Designing a minibinder against the repressor AseR

This site on AseR, an HTH-type transcriptional repressor from Anaerohalosphaera lusitana, posed a mixed chemical problem. Leucines, valines and aromatic rings offered an oily surface, while nearby acidic and basic residues needed water or polar partners. A binder had to cover the first without stranding the second.

Target sequence: MLRALGDEGRVRVVLALAEHGELCACQIVELVGLAGSTVSKHLSVLKNAGLVERRKKGRWIHYSFSCGEYGSIVMGYLKHWLDEDEQIVADREKMNEILREDPEIVCRRQKRN

Starting binder, 93 residues: PSLLRRFTTVARAASDPSNPRAYQEALRRFTRHRFPDHPEDLRLADLVADSADDPELIGRIDRLADAHAADRDNIRAQGMAFLVRPYLRLIRQ

The two are predicted to dock like this:
Amino acid sequence: MLRALGDEGRVRVVLALAEHGELCACQIVELVGLAGSTVSKHLSVLKNAGLVERRKKGRWIHYSFSCGEYGSIVMGYLKHWLDEDEQIVADREKMNEILREDPEIVCRRQKRN
Amino acid sequence: PSLLRRFTTVARAASDPSNPRAYQEALRRFTRHRFPDHPEDLRLADLVADSADDPELIGRIDRLADAHAADRDNIRAQGMAFLVRPYLRLIRQ
Repeated sequence: MLRALGDEGRVRVVLALAEHGELCACQIVELVGLAGSTVSKHLSVLKNAGLVERRKKGRWIHYSFSCGEYGSIVMGYLKHWLDEDEQIVADREKMNEILREDPEIVCRRQKRN
Repeated sequence: PSLLRRFTTVARAASDPSNPRAYQEALRRFTRHRFPDHPEDLRLADLVADSADDPELIGRIDRLADAHAADRDNIRAQGMAFLVRPYLRLIRQ
């Protein structure tokens, strides 16, 4: 589990999922501003570590934070350690803006680019 | 460096048995930055750093980490044990 958390992008992703429950892959890409292929690799690492679950909802892929007892405990530590980190605070604010749009709009915009 | 950077440096180093000093330095820097006013956490991190030159400290680190993990209402202490215990497992292999 600690190996899966050894990357800033992966920690940013898992904290966003824990706060909002479930996000589409497009919203995650929009939040972190990394290449879609890089985000896909991060999500695979997090999934293989048991921290996130993948679910196809219609034509879009969604990820949710794992609700296991161990995952909840680890999330408690991460939140306690990082809640006031400048990047994590900025991510929280940016996610509020991203969530004002329909996920389909976000996904279609990324496909155009 | 940010808390995010300091944490991920610890997490990455805790998984790498080839460079235990990287873990020891990362843990000390993270703990001093995040918990400057918590002597028990600072003591645990300092013992981990000192164990590079004094392997007999491992037994004390193990006992202190166990006490941190057992502190039922103290998420800070439990979190410190979560960071230290994987390191203890690596150095015992």

All structures and binding outcomes here were computed, and none was measured. Each variant was made from the running best, initially the starting binder.

The first variant changed L to A at position 3 and T to V at position 8, both in binder helix 1. L3 had made a backbone hydrogen bond to target D85, and T8 had rested on target G6, D7 and E8. With these replacements, predicted binding was weaker than for the running best. Both new residues kept the old contacts, leaving the decline unexplained.

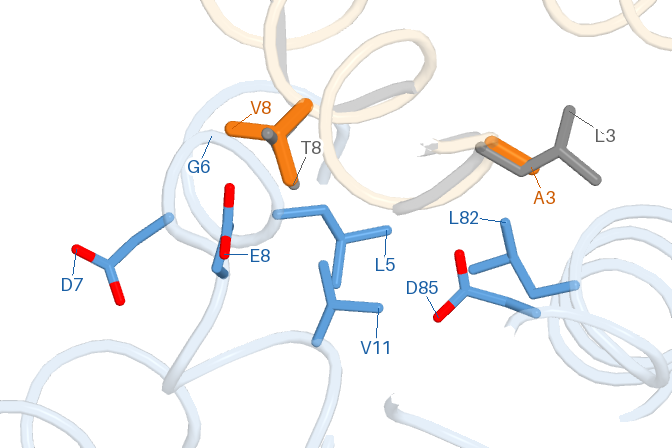
L to A at position 3 and T to V at position 8 near target G6, D7, E8 and D85, with old side chains gray, new ones orange and target residues blue. Here and below, any dashes link polar atoms that lie close in one sampled model; the text counts only contacts that most of the models share.

Next came F to G at position 7, where the helix 1 ring had nestled among target L5, V11, L78 and W81. The variant's predicted affinity decreased sharply. Glycine made no lasting contact, and binder R34 and F82 stopped packing against target W81. Removing the ring probably emptied a hydrophobic pocket, and glycine may also have loosened the helix.

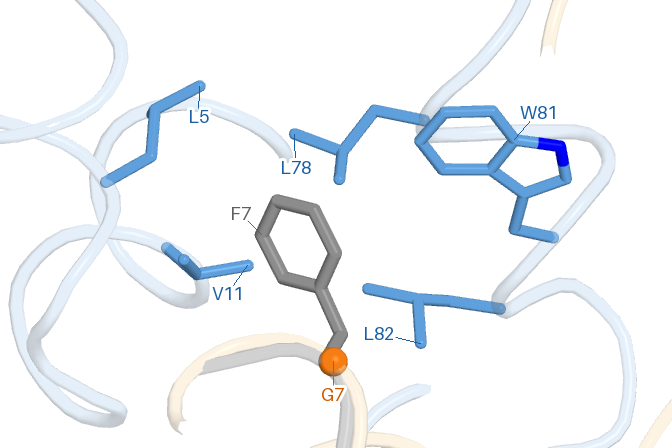
F to G at position 7, with target L5, V11, L78 and W81.

L to T at position 4 replaced a leucine that had touched target E8, V11, R12 and Q87 and bonded to D85 through its backbone. For this variant, computed affinity held steady, and the running best stayed. Threonine still reached target E8 and V11 and hydrogen-bonded to D85, apparently enough at this partly polar edge.

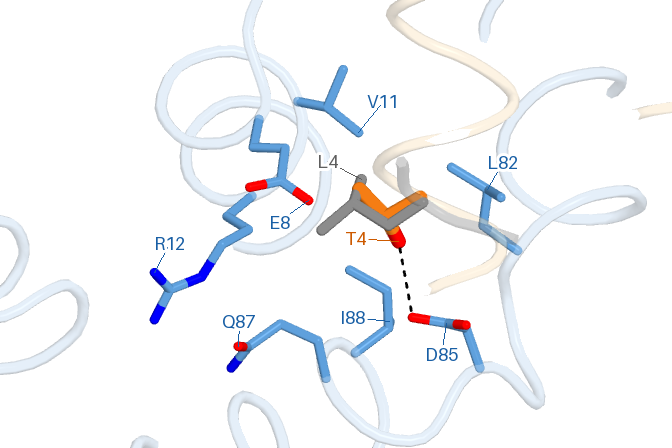
L to T at position 4, with target E8, V11, R12, D85 and Q87.

Another variant combined F to L at position 35 with R to K at position 76. The binder's loop residue F35 had lain against target H80 and W81, while R76 in helix 5 had grazed H80. If tested, the pair would be expected to trail the running best. K76 settled against target H80, but L35 lost touch and binder I75 left H80. The missing aromatic cover was a plausible cause, though neither replacement was tried alone.

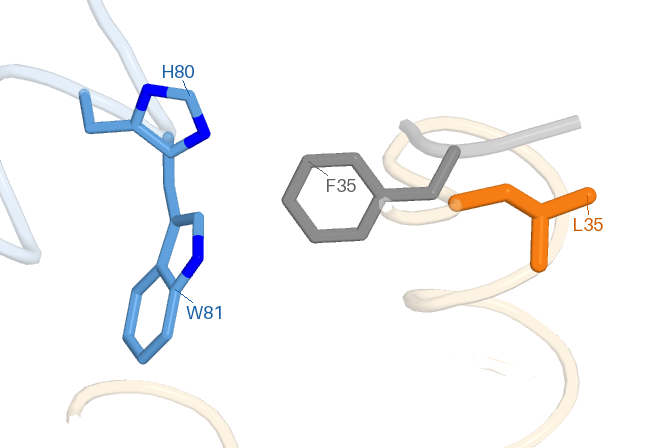
F to L at position 35, with target H80 and W81.

F to W at position 7 enlarged the ring that had met target L5, V11, L78 and W81. With tryptophan in place, modelled binding was weaker than for the running best. It kept target L78 and W81 but traded L5 and V11 for L2 and L82, while binder A11, F82 and P86 all lost target L2. The larger ring seemed to fit differently, at its neighbours' expense.

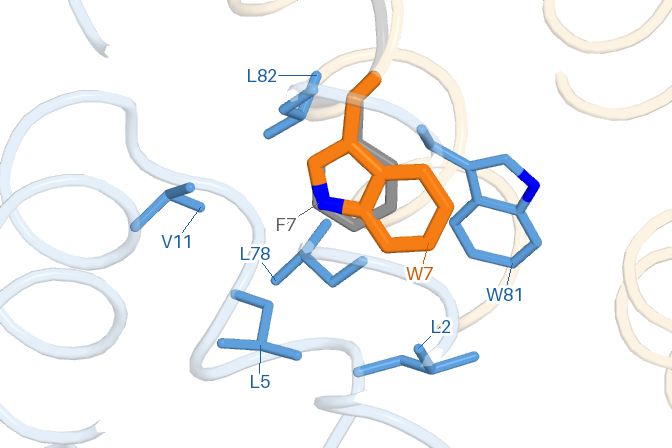
F to W at position 7, with target L2, L5, V11, L78, W81 and L82.

I to V at position 91 trimmed a helix 5 residue that had no persistent target contact. Predicted affinity was maintained, and the replacement was not kept. Valine also stayed clear of the target, so the missing carbon probably mattered little.

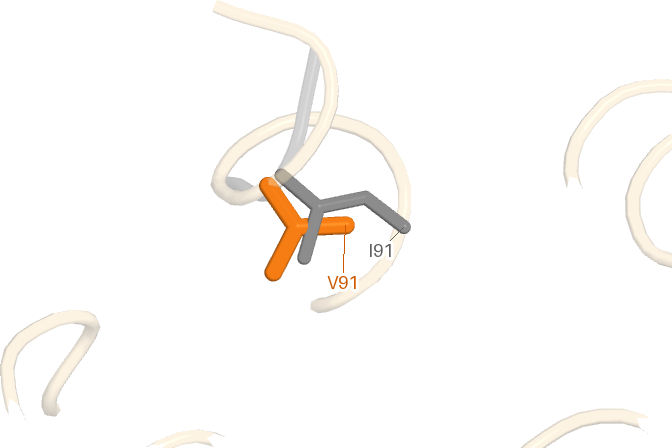
I to V at position 91, with no target residue near enough to draw.

L to G at position 83 removed a helix 5 side chain that had leaned on target W81. For this variant, computed affinity declined steeply. Glycine offered no contact, and binder A11, S15 and R34 each lost an interaction. The leucine likely both covered the target's tryptophan and supported the surrounding interface.

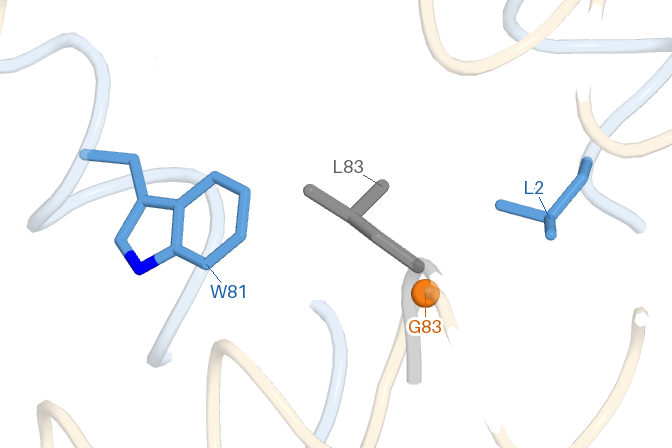
L to G at position 83, with target L2 and W81.

R to F at position 12 came with R to N at position 34. Binder R12 had hydrogen-bonded to the backbone of target G6; R34, in helix 2, had bonded to the backbone of target H80 and W81 and lain against W81. In a test, this variant would be predicted to fall behind the running best. F12 merely rested on target G6, and N34 made no stable contact. Arginine is a long hydrogen-bond donor well suited to backbone carbonyls, so either loss could have mattered.

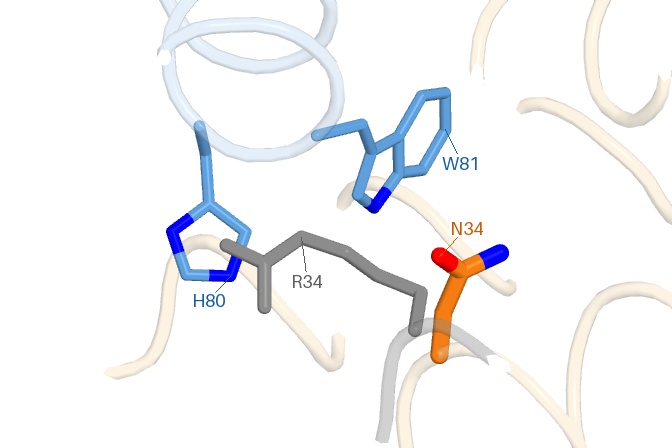
R to N at position 34, with target H80 and W81.

A to F at position 11 was paired with R to F at position 12. Binder A11 had sat against target L2 and L5, and R12 had bonded to target G6. With both phenylalanines in place, predicted binding was far weaker than for the running best. F11 additionally reached target W81, but binder F7 lost L5, and F12 only brushed G6. Crowding at position 11 may have compounded the lost hydrogen bond.

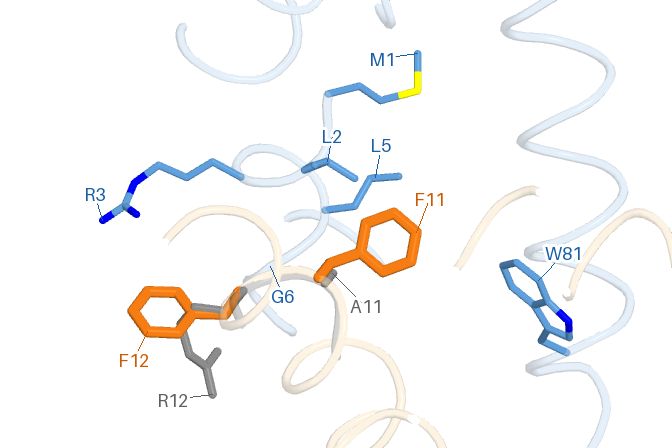
A to F at position 11 and R to F at position 12, with target L2, L5, G6 and W81.

F to L at position 7 accompanied G to E at position 79. Binder F7 had contacted target L5, V11, L78 and W81, whereas G79 in helix 5 had scarcely met Y77 and W81. The variant's modelled affinity decreased. E79 packed against both target rings and hydrogen-bonded to H80 and W81, but L7 touched only L78, W81 and L82. Leucine may have underfilled the pocket, or glutamate may have been costly to bury.

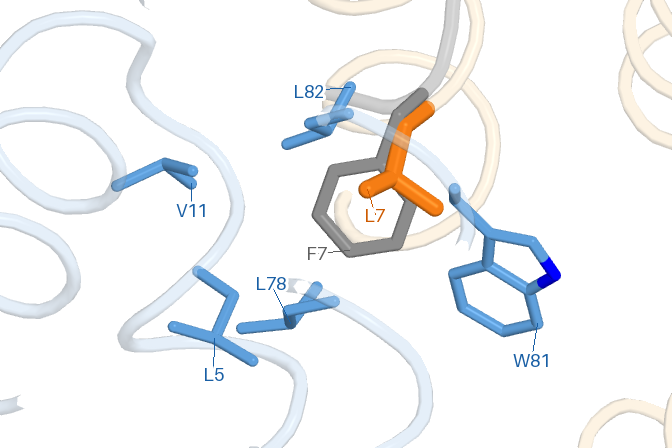
F to L at position 7, with target L5, V11, L78, W81 and L82.

Then came L to Y at position 4 with R to T at position 34. Binder L4 had touched target E8, V11, R12, Q87 and D85, and R34 had engaged H80 and W81. For this pair, predicted affinity declined greatly. Y4 gained packing on target L82 and D85 but lost V11, while T34 lost contact altogether. Shortening position 34 again removed its hydrogen bonds, though tyrosine's bulk could have shared the blame.

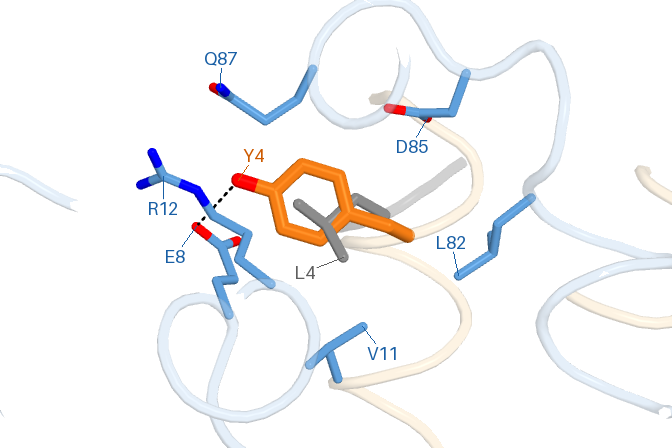
L to Y at position 4, with target E8, V11, R12, L82, D85 and Q87.

L to R at position 3 was combined with D to E at position 62. Binder L3 had offered only its backbone bond to target D85, and D62 in helix 4 had no regular contact. If tested, this variant would be expected to come out ahead, and it became the running best with both replacements. Binder R3 kept that bond, packed against target D85 and hydrogen-bonded to the backbone of D83; E62 stayed off the interface. A positive side chain beside this acidic loop was the likelier explanation, although it was not isolated.

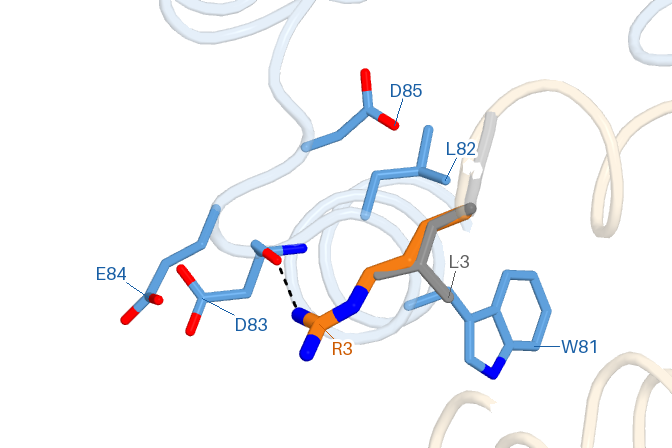
L to R at position 3, with target D83, E84 and D85.

L to R at position 4 came with G to V at position 79. Binder L4 had met target E8, V11, R12, Q87 and D85, and G79 had skimmed Y77 and W81. With these replacements, computed binding was much weaker than for the running best. R4 formed salt bridges with target E8 and D85 but lost V11, and V79 pressed on Y77. Meanwhile binder R3 left target D83 and D85 for W81. The adjacent arginines may have competed for the acidic loop, or valine may have crowded helix 5.

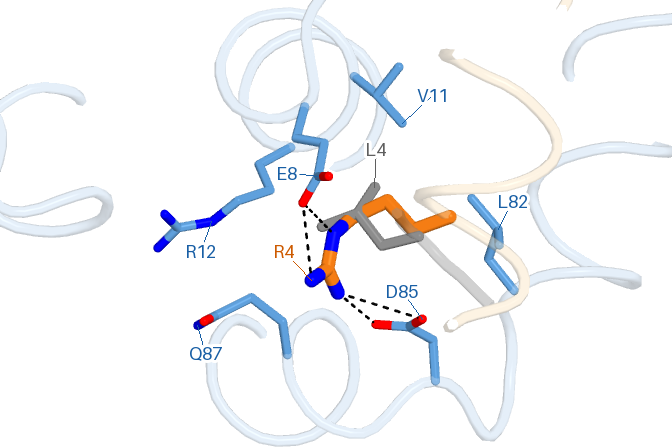
L to R at position 4, with target E8, V11, D85 and Q87.

P to A at position 86 altered a helix 5 residue that by then had no steady target contact. The variant's predicted affinity increased, making it the running best. A86 only grazed target L2, though binder A14 now packed there; binder T8 lost G6, and S15 lost its hydrogen bond to target R3. These small shifts explained little, but removing proline may have allowed a more regular helix.

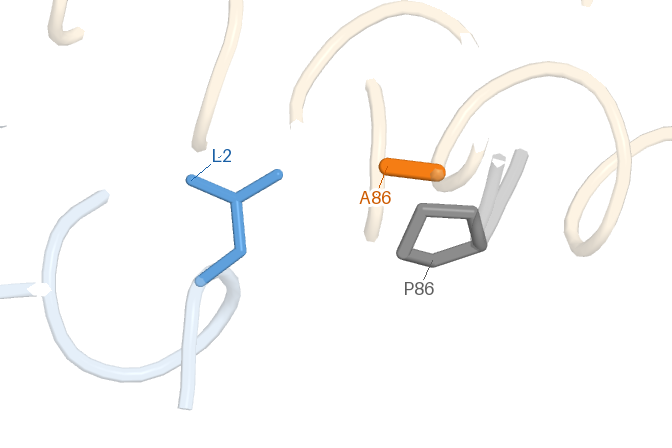
P to A at position 86, with target L2.

S to Q at position 15 was joined by F to Y at position 82. Binder S15 had rested on target R3, and F82 had spanned target L2, Y70, V74, Y77 and W81. For this variant, modelled affinity held steady, so neither replacement was kept. Q15 added a hydrogen bond to the backbone of target R3, while Y82 retained every partner except Y70. Both may have been neutral, or their effects may have cancelled.

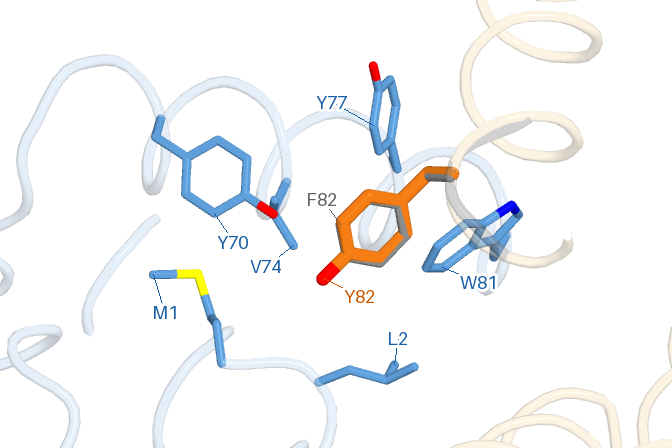
F to Y at position 82, with target L2, Y70, V74, Y77 and W81.

L to P at position 83 replaced a leucine that now touched target L2 as well as W81. If tested, the variant would be expected to finish far behind the running best. Proline kept target W81 but lost L2. It probably covered less oily surface and, lacking a backbone amide hydrogen, strained helix 5.

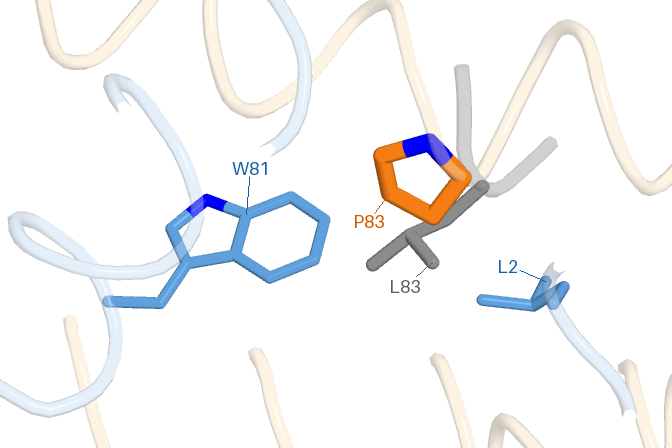
L to P at position 83, with target L2 and W81.

L to E at position 83 changed the same contact with target L2 and W81. With glutamate in place, predicted binding was far weaker than for the running best. No reliable bound arrangement emerged, so contacts could not be assigned. Glutamate suits helices, which suggested that this position also needed a hydrophobic side chain.

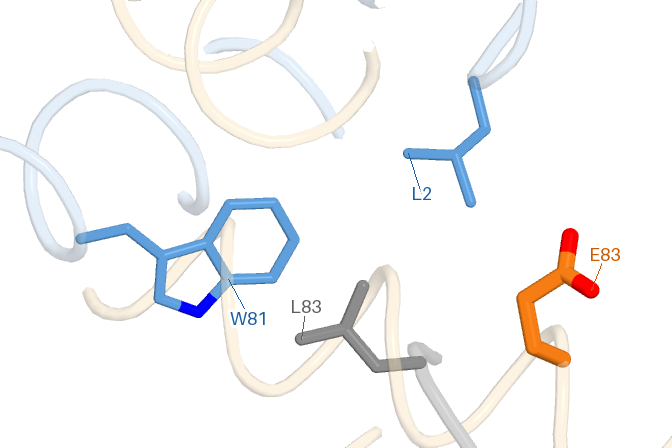
L to E at position 83, overlaid on the earlier design's pose, with target L2 and W81.

The best design overall carried L to R at position 3, D to E at position 62 and P to A at position 86. Its interface was confidently modelled, and it was predicted to bind far better than the starting binder.

Final binder: PSRLRRFTTVARAASDPSNPRAYQEALRRFTRHRFPDHPEDLRLADLVADSADDPELIGRIERLADAHAADRDNIRAQGMAFLVRAYLRLIRQ

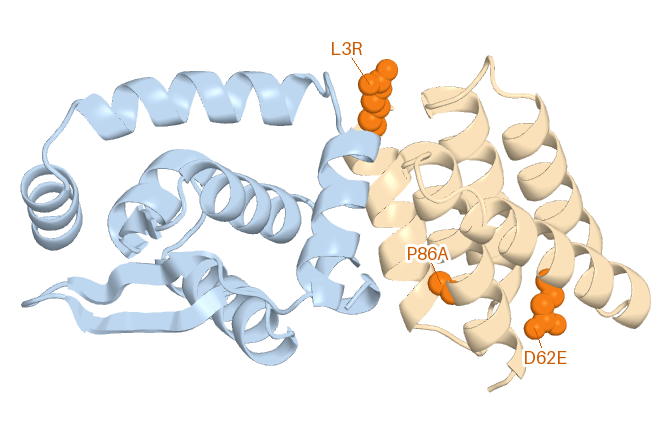
The whole final complex, with the target pale blue, the binder pale orange and side chains that differ from the start as orange spheres.

The predictions favored hydrophobic cover of target L2, L5, L78 and W81. Binder F7 and L83 were the clearest anchors, since every replacement tried there lowered predicted affinity. Position 82 supplied another ring against target Y77 and W81, and alanine was preferred to proline at position 86. Paired replacements gave more tentative support to keeping binder F35 aromatic and A11 and G79 small.

Around that core, the predictions favored arginines at binder positions 3, 12 and 34, reaching the target backbone at D83, G6 and H80 to W81 respectively, though none was varied alone. Position 4 accepted leucine or threonine, both of which touched target V11. They argued against emptying or enlarging position 7, putting glycine, proline or glutamate at position 83, and adding bulk or salt bridges that displaced existing contacts.